Reading an antibody interface with a lipocalin-like protein

A tyrosine on a strand of the target meets loops from both antibody chains, with a proline-containing loop and several charged residues sharing the site. The target is a lipocalin-like domain-containing protein from Pseudomonadota, and the binder is an antibody Fv. Every structure and binding outcome here is predicted by computation, and none is measured.

Target sequence: MTTIDPRIVGIWRLKSTIGRDDNGAVLPQPYGPLAMGLVTFQADGRMMAVLCDGRAQLDGEPRQFMSYAGNYSFDGTTLSTRVDASSEASRVGGDQVRHVRFENGAMVLAPPRRLYAGVMQHQELVWERIDK

Starting design: VH: EVQLVQSGAEVKKPGASVKVSCKASGYTFTMDADHWVRQAPGQGLEWIGGILSFLGKIVYRRKFQGRVTMTADTSTSTVYMELSSLRSEDTAVYYCARELYQSGQFVWGQGTLVTVSS VL: DVQVTQSPSSLSASVGDRVTITCRSSQSLSKEDVYKGLSWYLHKPGKAPQLLIYEVSKRASGVPDRFSGSGSGTDFTLTISSLQPEDFATYYCMQESDDGYTFGQGTKVEIK

Predicted starting complex, target first:
């Protein structure tokens, strides 16, 4: 049985990303200074996300992007997605977990805090609703 | 998908240095991290250190502190590990591995045999 | 540095056997380490290590369901419910901590 709290259902646009270490120091933005993205959460349990560096000119650098889709559940605080398509092939067949909170009309998605290459990281992606 | 291709086998004398390269191709993500792991004959896997280029942060296993230097050249998508003051016990297969930020999984290079002998 | 000790160092088993390998860390996994705290790898000579289990209990893509992981704190277990011919290999746990990554010394699983 799939749990879907309806507050997440809709179309959301990426507003900002915020990364911090355990000391509160601000980390670089993974999609550059003009990050852009969309995520859709359907009532039937499907989701799809695209995130990328939104700069028009990259001066020969590859555009950073991530896309994925899958079946999700959301119980009001925890979003879990079984990924079945991804720009990163190693994610296909895996589970992705995000903590979710709603704040001032925005949806904030956060992966679990984790130690990564010796650095404790907490990332938040702030989304604004654009359907309706 | 990212693939890692390492430089070829090396034979060195005790006291020398070796520099192994690891070139990434395919999709790469800015927040991915790069690691070096070795396996000496008859021994287990041993993590040497890692580099998180987007933060400019490098972490070395204490055992290797002072003898290892890791660098990255983002223009060529290549990371390097240099091990100095080589001893016979440094004979091993050296692997680079990329820790994928999104999945947390490691993608491994093919390995580079470094032989230290007089 | 965090130390990680596997048990046993080696074992002999037959196809179809249930195999259990344990991994003990010198420090409890903290909340900061929790989601990448411990992984299990299979390693065969001449091959790169193959990820089996990540985040203690999650199977990697394509890994058969006979492999399972469990544990918390300092004690972790890999279980192979019914050993297959391709499972004869050396198994490593790997812990992520604030000191970087630490592999256990390995457990060689040999045919009886």
């Amino acid at each position: 049985m799939t749990t879907i709290d309806p507050r997440i259902v809709g179309i959301w646009r990426l507003k900002s990303t915020i990364g911090r270490d355990d000391n509160g120091a601000v980390l670089p933005q993974p999609y550059g200074p003009l990050a852009m993205g969309l995520v859709t959460f359907q009532a039937d349990g499907r989701m799809m996300a695209v995130l990328c560096d939104g700069r028009a000119q990259l001066d020969g650098e590859p555009r950073q992007f991530m896309s994925y889709a899958g079946n999700y559940s959301f119980d009001g605080t925890t979003l879990s997605t079984r990924v079945d398509a991804s720009s990163e092939a190693s994610r296909v067949g895996g589970d992705q977990v995000r903590h979710v909170r709603f704040e001032n009309g925005a949806m904030v998605l956060a992966p679990p805090r984790r130690l990564y290459a010796g650095v404790m990281q907490h990332q938040e992606l702030v989304w604004e609703r654009i359907d309706k | 998908e990212v693939q890692l291709v390492q430089s070829g086998a090396e034979v060195k004398k005790p006291g020398a240095s070796v520099k192994v390269s690891c070139k990434a191709s395919g999709y790469t993500f800015t927040m991915d991290a790069d690691h070096w792991v070795r396996q000496a004959p008859g021994q287990g896997l041993e993590w040497i250190g890692g580099i998180l280029s987007f933060l400019g942060k490098i972490v070395y296993r204490r055992k290797f502190q002072g003898r290892v230097t890791m660098t990255a050249d983002t223009s060529t998508s290549t990371v390097y590990m240099e091990l100095s003051s080589l001893r016979s016990e440094d004979t091993a297969v050296y692997y680079c591995a990329r820790e994928l930020y999104q999945s947390g999984q490691f993608v491994w290079g093919q390995g580079t045999l470094v032989t230290v002998s007089s | 540095d965090v130390q990680v000790t596997q048990s046993p160092s080696s074992l002999s088993a037959s196809v179809g056997d249930r195999v259990t390998i344990t991994c003990r860390s010198s420090q409890s996994l903290s909340k900061e380490d929790v989601y990448k705290g411990l992984s299990w790898y299979l390693h065969k000579p001449g091959k790169a290590p193959q990820l089996l289990i990540y985040e203690v209990s999650k199977r990697a893509s394509g890994v058969p369901d006979r492999f399972s992981g469990s544990g918390s704190g300092t004690d972790f277990t890999l279980t192979i419910s019914s050993l297959q011919p391709e499972d004869f290999a050396t198994y490593y746990c790997m812990q992520e901590s604030d000191d970087g990554y630490t592999f256990g010394q390995g457990t060689k699983v040999e045919i009886k």

Binder residues carry HC for the heavy chain or LC for the light chain. Unprefixed residues, such as that tyrosine, Tyr116, belong to the target. Numbering runs sequentially along each chain and follows no antibody scheme.

Q: In CDR-H2, HC Leu52 rests against target Tyr116, Ala117 and Val119. What does HC L52Y do?

A: Computed binding goes up, and this variant becomes the working design, the base for the next step. HC Tyr52 keeps Tyr116 and Ala117 but lets go of Val119. Its broad ring probably fits this surface better than a branched aliphatic side chain.

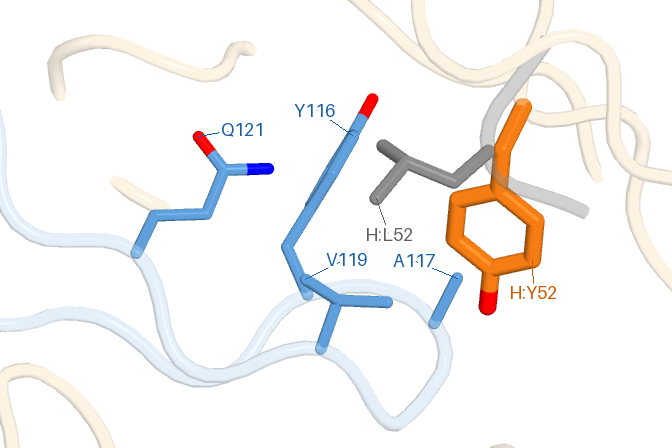
HC L52Y is shown with the old side chain gray, the new one orange, and target Tyr116, Ala117, Val119 and Gln121 blue. Only one of the repeated predictions is pictured each time, with dashes for its possible hydrogen bonds; the description keeps to bonds found in a majority of the models.

Q: HC Phe29, in CDR-H1, lies against target Tyr31. How does adding a hydroxyl through HC F29Y play out?

A: Predicted binding is about level, and the change is not kept. The tyrosine hydrogen-bonds to Tyr31 and reaches Met66, while HC Ala33 loses its backbone hydrogen bond to Tyr116. Gains and losses may cancel.

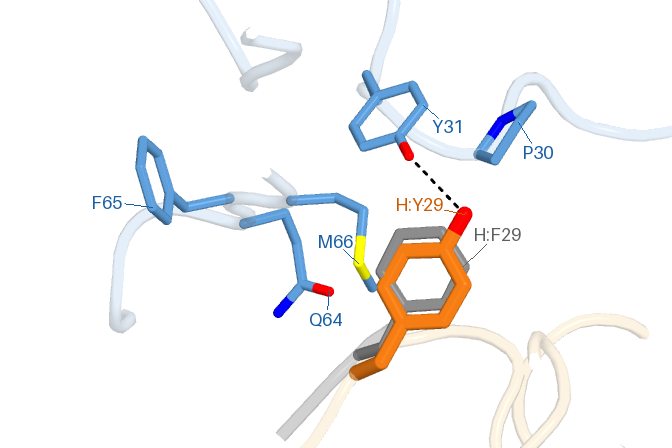
HC F29Y is shown with target Pro30, Tyr31, Gln64, Phe65 and Met66.

Q: HC Tyr101, in CDR-H3, lies against target Arg114 and Tyr116, hydrogen-bonds to Gln121, and bonds to Arg114 through its backbone. LC Lys58, in CDR-L2, has no lasting contact. What follows from HC Y101E + LC K58Y?

A: The pair scores below the working design and is dropped. HC Glu101 still touches Tyr116 and forms a salt bridge with Arg114, but HC Glu99 loses its own bridge to that arginine, and the tyrosine's hydrogen bonds vanish. LC Tyr58 finds no steady partner. The new charge seems only to replace an existing pairing, though neither change is tested alone.

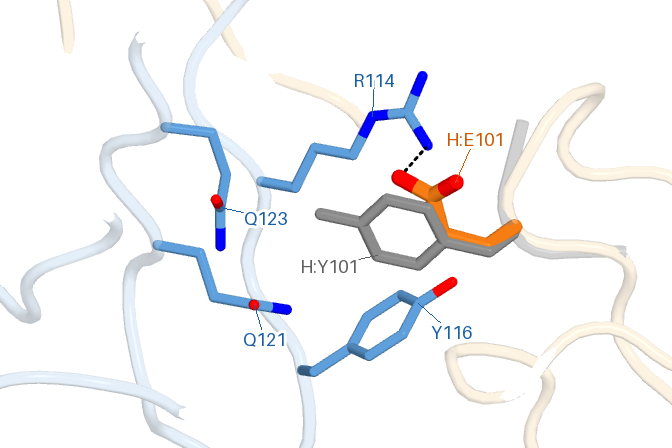
HC Y101E is shown with target Arg114, Tyr116, Gln121 and Gln123.

Q: What if the same tyrosine, beside Arg114, Tyr116 and Gln121, becomes a neutral amide through HC Y101Q?

A: The variant is expected to be a weaker binder, so tyrosine stays. Glutamine preserves the backbone bond to Arg114 but loses the packing and the bond to Gln121. This single change suggests that the tyrosine side chain itself matters.

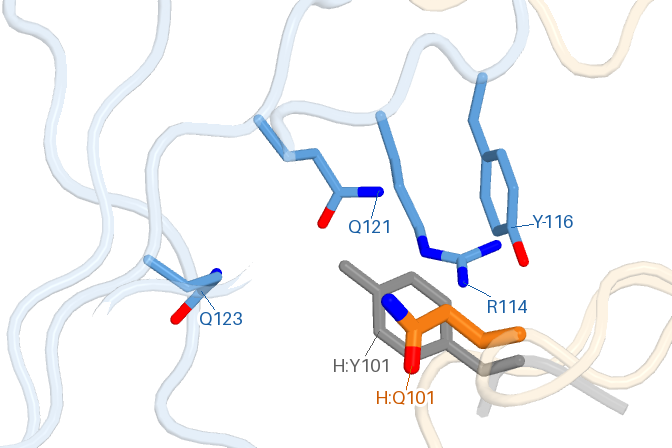
HC Y101Q is shown with target Arg114, Tyr116, Gln121 and Gln123.

Q: HC Ser103, in CDR-H3, hydrogen-bonds to target Glu88 and Ser90, while LC Asp33, in CDR-L1, grazes Pro112 and Arg113. How does HC S103W + LC D33L fare?

A: Computed binding goes down, and neither change is kept. The tryptophan trades serine's hydrogen bonds for contact with Arg91 and Gly94, the leucine meets Leu115 and Met120, and LC Glu32 gains a salt bridge with Arg113. These additions plausibly fail to repay the lost polar bonds, but either change could be responsible.

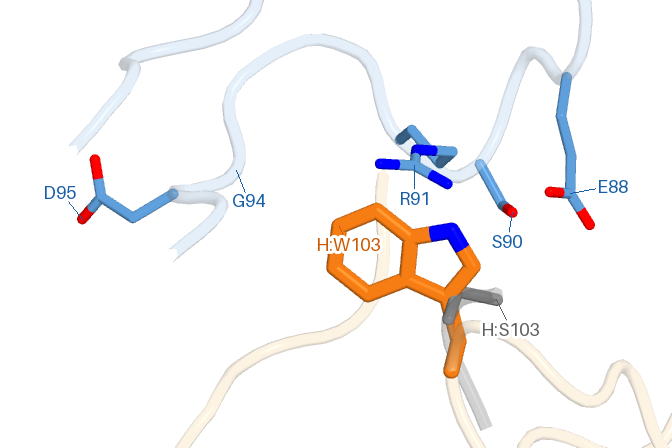
HC S103W is shown with target Glu88, Ser90, Arg91, Gly94 and Asp95.

Q: In CDR-L3, LC Asp98 only brushes target Leu115 and Gly118. What comes of LC D98P?

A: It scores above the working design and replaces it. Proline settles against both residues, HC Met31 gains packing with Tyr116, and HC Leu55 reaches Pro28, although HC Ala33 loses Tyr116. A nonpolar ring likely suits this uncharged patch better than a carboxylate, and it may also stiffen the loop.

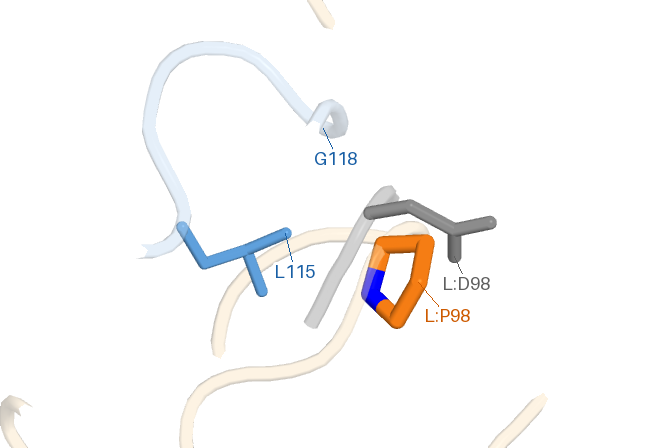
LC D98P is shown with target Leu115 and Gly118.

Q: LC Leu29, in CDR-L1, makes no consistent contact with the target. What is the effect of its isomer, LC L29I?

A: Computed binding goes down, so leucine remains. Isoleucine also stays clear of the target, and direct contacts do not explain the result. Several CDR-H1 contacts disappear, including HC Met31 packing against Tyr116, which hints at an indirect shift in how the antibody sits.

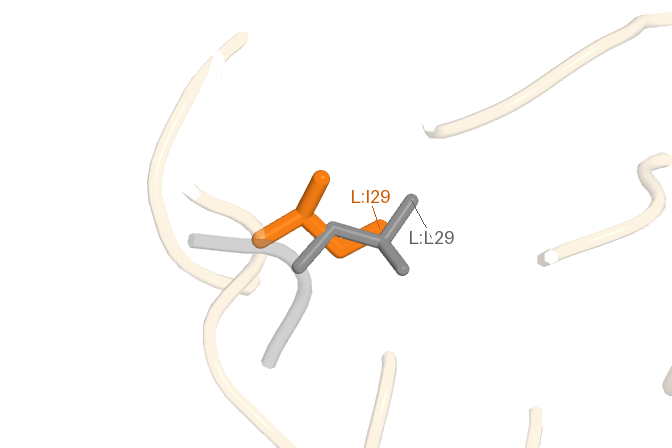
LC L29I is shown, with no target residue near enough to draw.

Q: HC Tyr52 covers target Tyr116 and Ala117. With LC Pro98 now in place, what does HC Y52L do?

A: This variant scores far below the working design and is discarded. Leucine touches only Ala117, and HC Met31 also stops packing against Tyr116. Together with the first step, this suggests that an aromatic ring here helps enclose the target tyrosine.

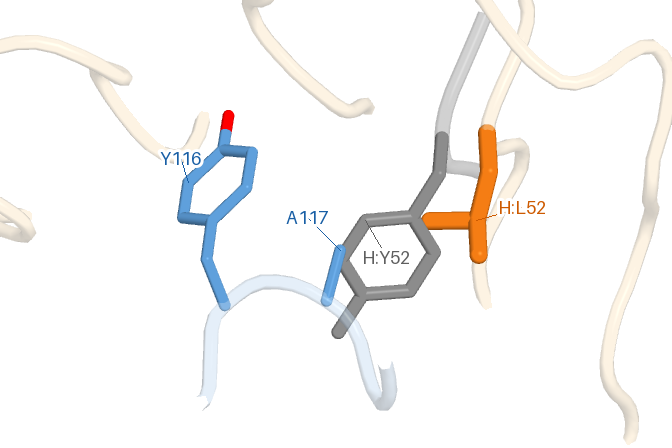
HC Y52L is shown with target Tyr116 and Ala117.

Q: HC Thr30, in CDR-H1, hydrogen-bonds to target Gln64 and the backbone of Pro30. LC Lys36, in CDR-L1, sits near the similarly charged Arg114. Where does HC T30Y + LC K36S land?

A: It is expected to be a weaker binder, and the working design stands. Serine removes the charge repulsion. The tyrosine bonds to the Gln29 backbone and touches Pro30 and Gln64, but lacks threonine's side-chain bonds to them. HC Met31 and HC Leu55 also lose packing with Tyr116. The bulky ring may unsettle its neighbours, though the serine could share the blame.

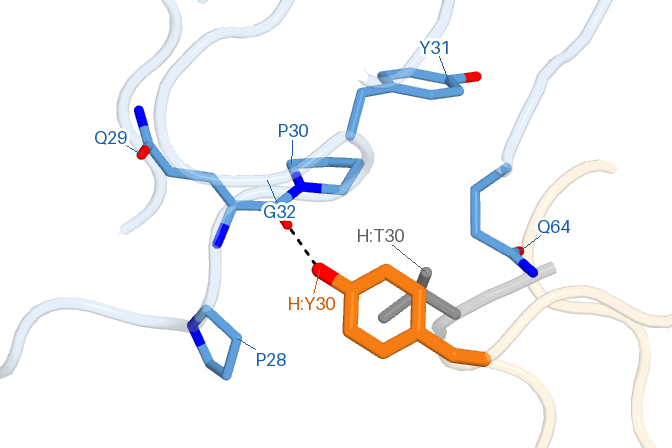
HC T30Y is shown with target Gln64 and the stretch from Pro28 to Gly32.

Q: HC Phe29 touches target Tyr31, and HC Phe54, in CDR-H2, spans Pro28, Gln29 and Pro30. What happens with HC F29L + HC F54T?

A: Computed binding goes down, and both phenylalanines stay. The leucine contacts Gln64 instead of Tyr31, and the threonine reaches only Pro28. Smaller side chains probably cover this target loop less well, although their separate costs are unknown.

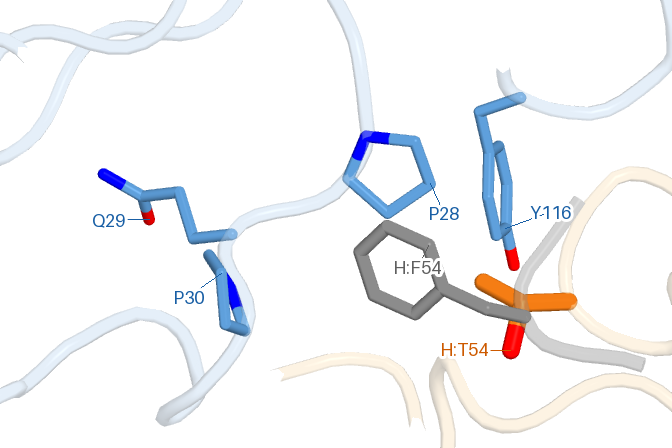
HC F54T is shown with target Pro28, Gln29, Pro30 and Tyr116.

Q: HC Thr30 bonds to target Pro30 and Gln64, and LC Lys58 now just skims Asp95. How does HC T30H + LC K58R compare?

A: The pair scores about even with the working design and is not adopted. Histidine keeps the bond to the Pro30 backbone and its own backbone bond to Gln64, while arginine makes only glancing contact with Asp95 and Val97. Histidine appears able to do much of threonine's job.

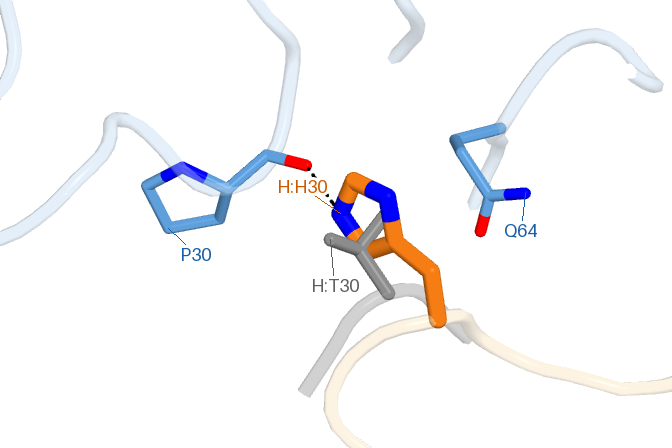
HC T30H is shown with target Pro30 and Gln64.

Q: LC Pro98 sits against target Leu115 and Gly118. What does LC P98S bring?

A: A weaker binder is expected, so proline is retained. Serine hardly reaches either residue, much like the earlier aspartate, and HC Met31 loses its packing with Tyr116. Proline's advantage therefore seems to involve shape or rigidity, beyond the absence of a charge.

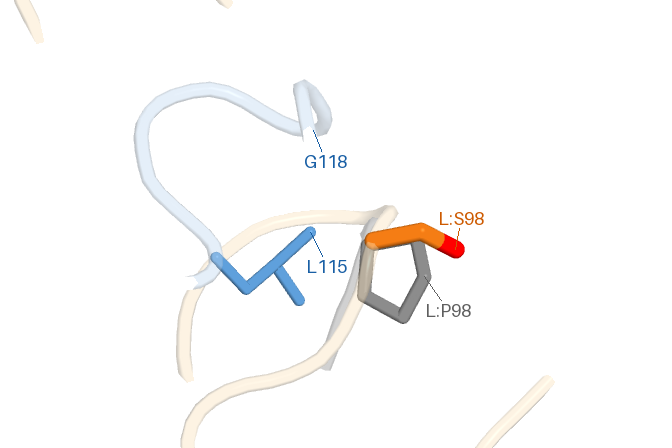
LC P98S is shown with target Leu115 and Gly118.

Q: HC Phe54 lies along target Pro28 to Pro30, and LC Tyr35, in CDR-L1, along Pro112 to Arg114. What results from HC F54M + LC Y35W?

A: Computed binding goes up, and both changes enter the working design. Methionine holds Pro28 and Gln29, while tryptophan leans on Arg114 and pairs its backbone with that of Arg113. HC Lys57 and HC Val59 also gain contact with Ala117. The fit around this stretch of the target may be closer, but neither change can take the credit alone.

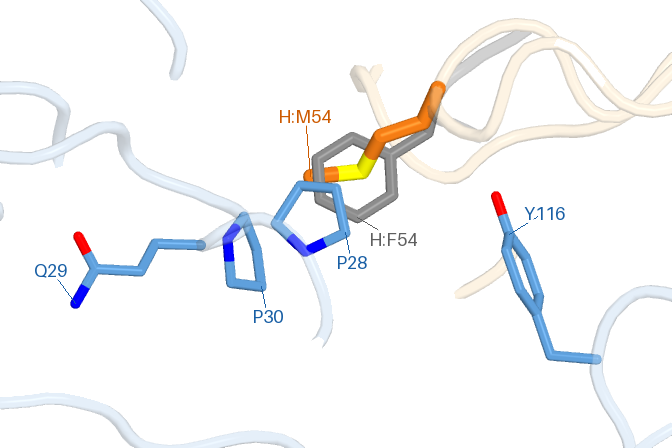
HC F54M is shown with target Pro28, Gln29, Pro30 and Tyr116.

Q: HC Tyr101 engages target Arg114, Tyr116 and Gln121, and LC Lys58 now hydrogen-bonds to the Asp95 backbone. What about HC Y101W + LC K58E?

A: The variant scores below the working design and is set aside. Tryptophan touches Pro30 and Tyr116 and keeps the backbone bond to Arg114, but loses the packing on that arginine and the bond to Gln121. The HC Glu99 salt bridge goes too. LC Glu58 loses hold of Asp95, perhaps repelled by its charge, so either change may contribute.

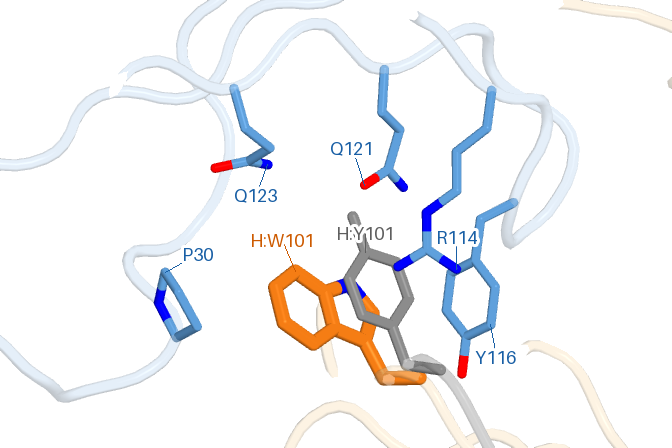
HC Y101W is shown with target Pro30, Arg114, Tyr116, Gln121 and Gln123.

The best design of the series carries HC L52Y + HC F54M + LC Y35W + LC D98P. Its computed binding is far above that of the start, and its interface is predicted with confidence.

Final design: VH: EVQLVQSGAEVKKPGASVKVSCKASGYTFTMDADHWVRQAPGQGLEWIGGIYSMLGKIVYRRKFQGRVTMTADTSTSTVYMELSSLRSEDTAVYYCARELYQSGQFVWGQGTLVTVSS VL: DVQVTQSPSSLSASVGDRVTITCRSSQSLSKEDVWKGLSWYLHKPGKAPQLLIYEVSKRASGVPDRFSGSGSGTDFTLTISSLQPEDFATYYCMQESPDGYTFGQGTKVEIK

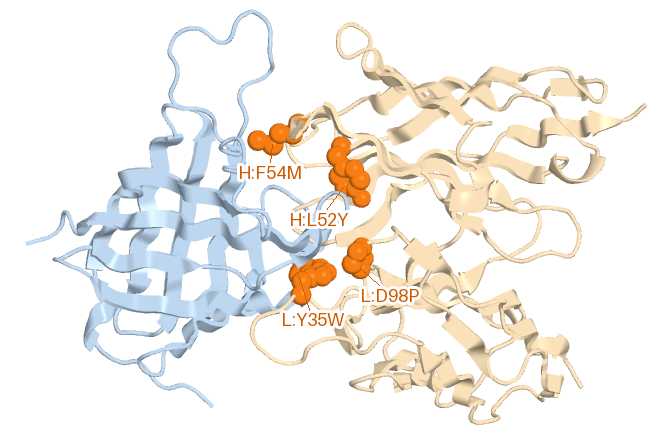
The final complex is shown with the target pale blue, the binder pale orange, and side chains that differ from the start as orange spheres.

The predictions favor a binder that surrounds the target strand from Arg114 to Tyr116. Tyrosine suits both HC position 52, against Tyr116 and Ala117, and HC position 101, where it combines ring packing with a hydrogen bond to Gln121. HC Met31 and HC Leu55 add nonpolar cover for Tyr116, HC Glu99 pairs with Arg114, and proline at LC position 98 fits Leu115. HC Met54, on the Pro28 loop, and LC Trp35, on Arg114, are favored as a pair.

Around that core, the models favor modest hydrogen-bonding side chains: threonine or possibly histidine at HC position 30 near Gln64, and serine at HC position 103 near Glu88 and Ser90. Single changes argue against HC Leu52, HC Gln101, LC Ile29, and aspartate or serine at LC position 98. Paired changes argue more tentatively against large rings at HC positions 30 and 103, glutamate or tryptophan at HC position 101, and shrinking HC positions 29 and 54 together.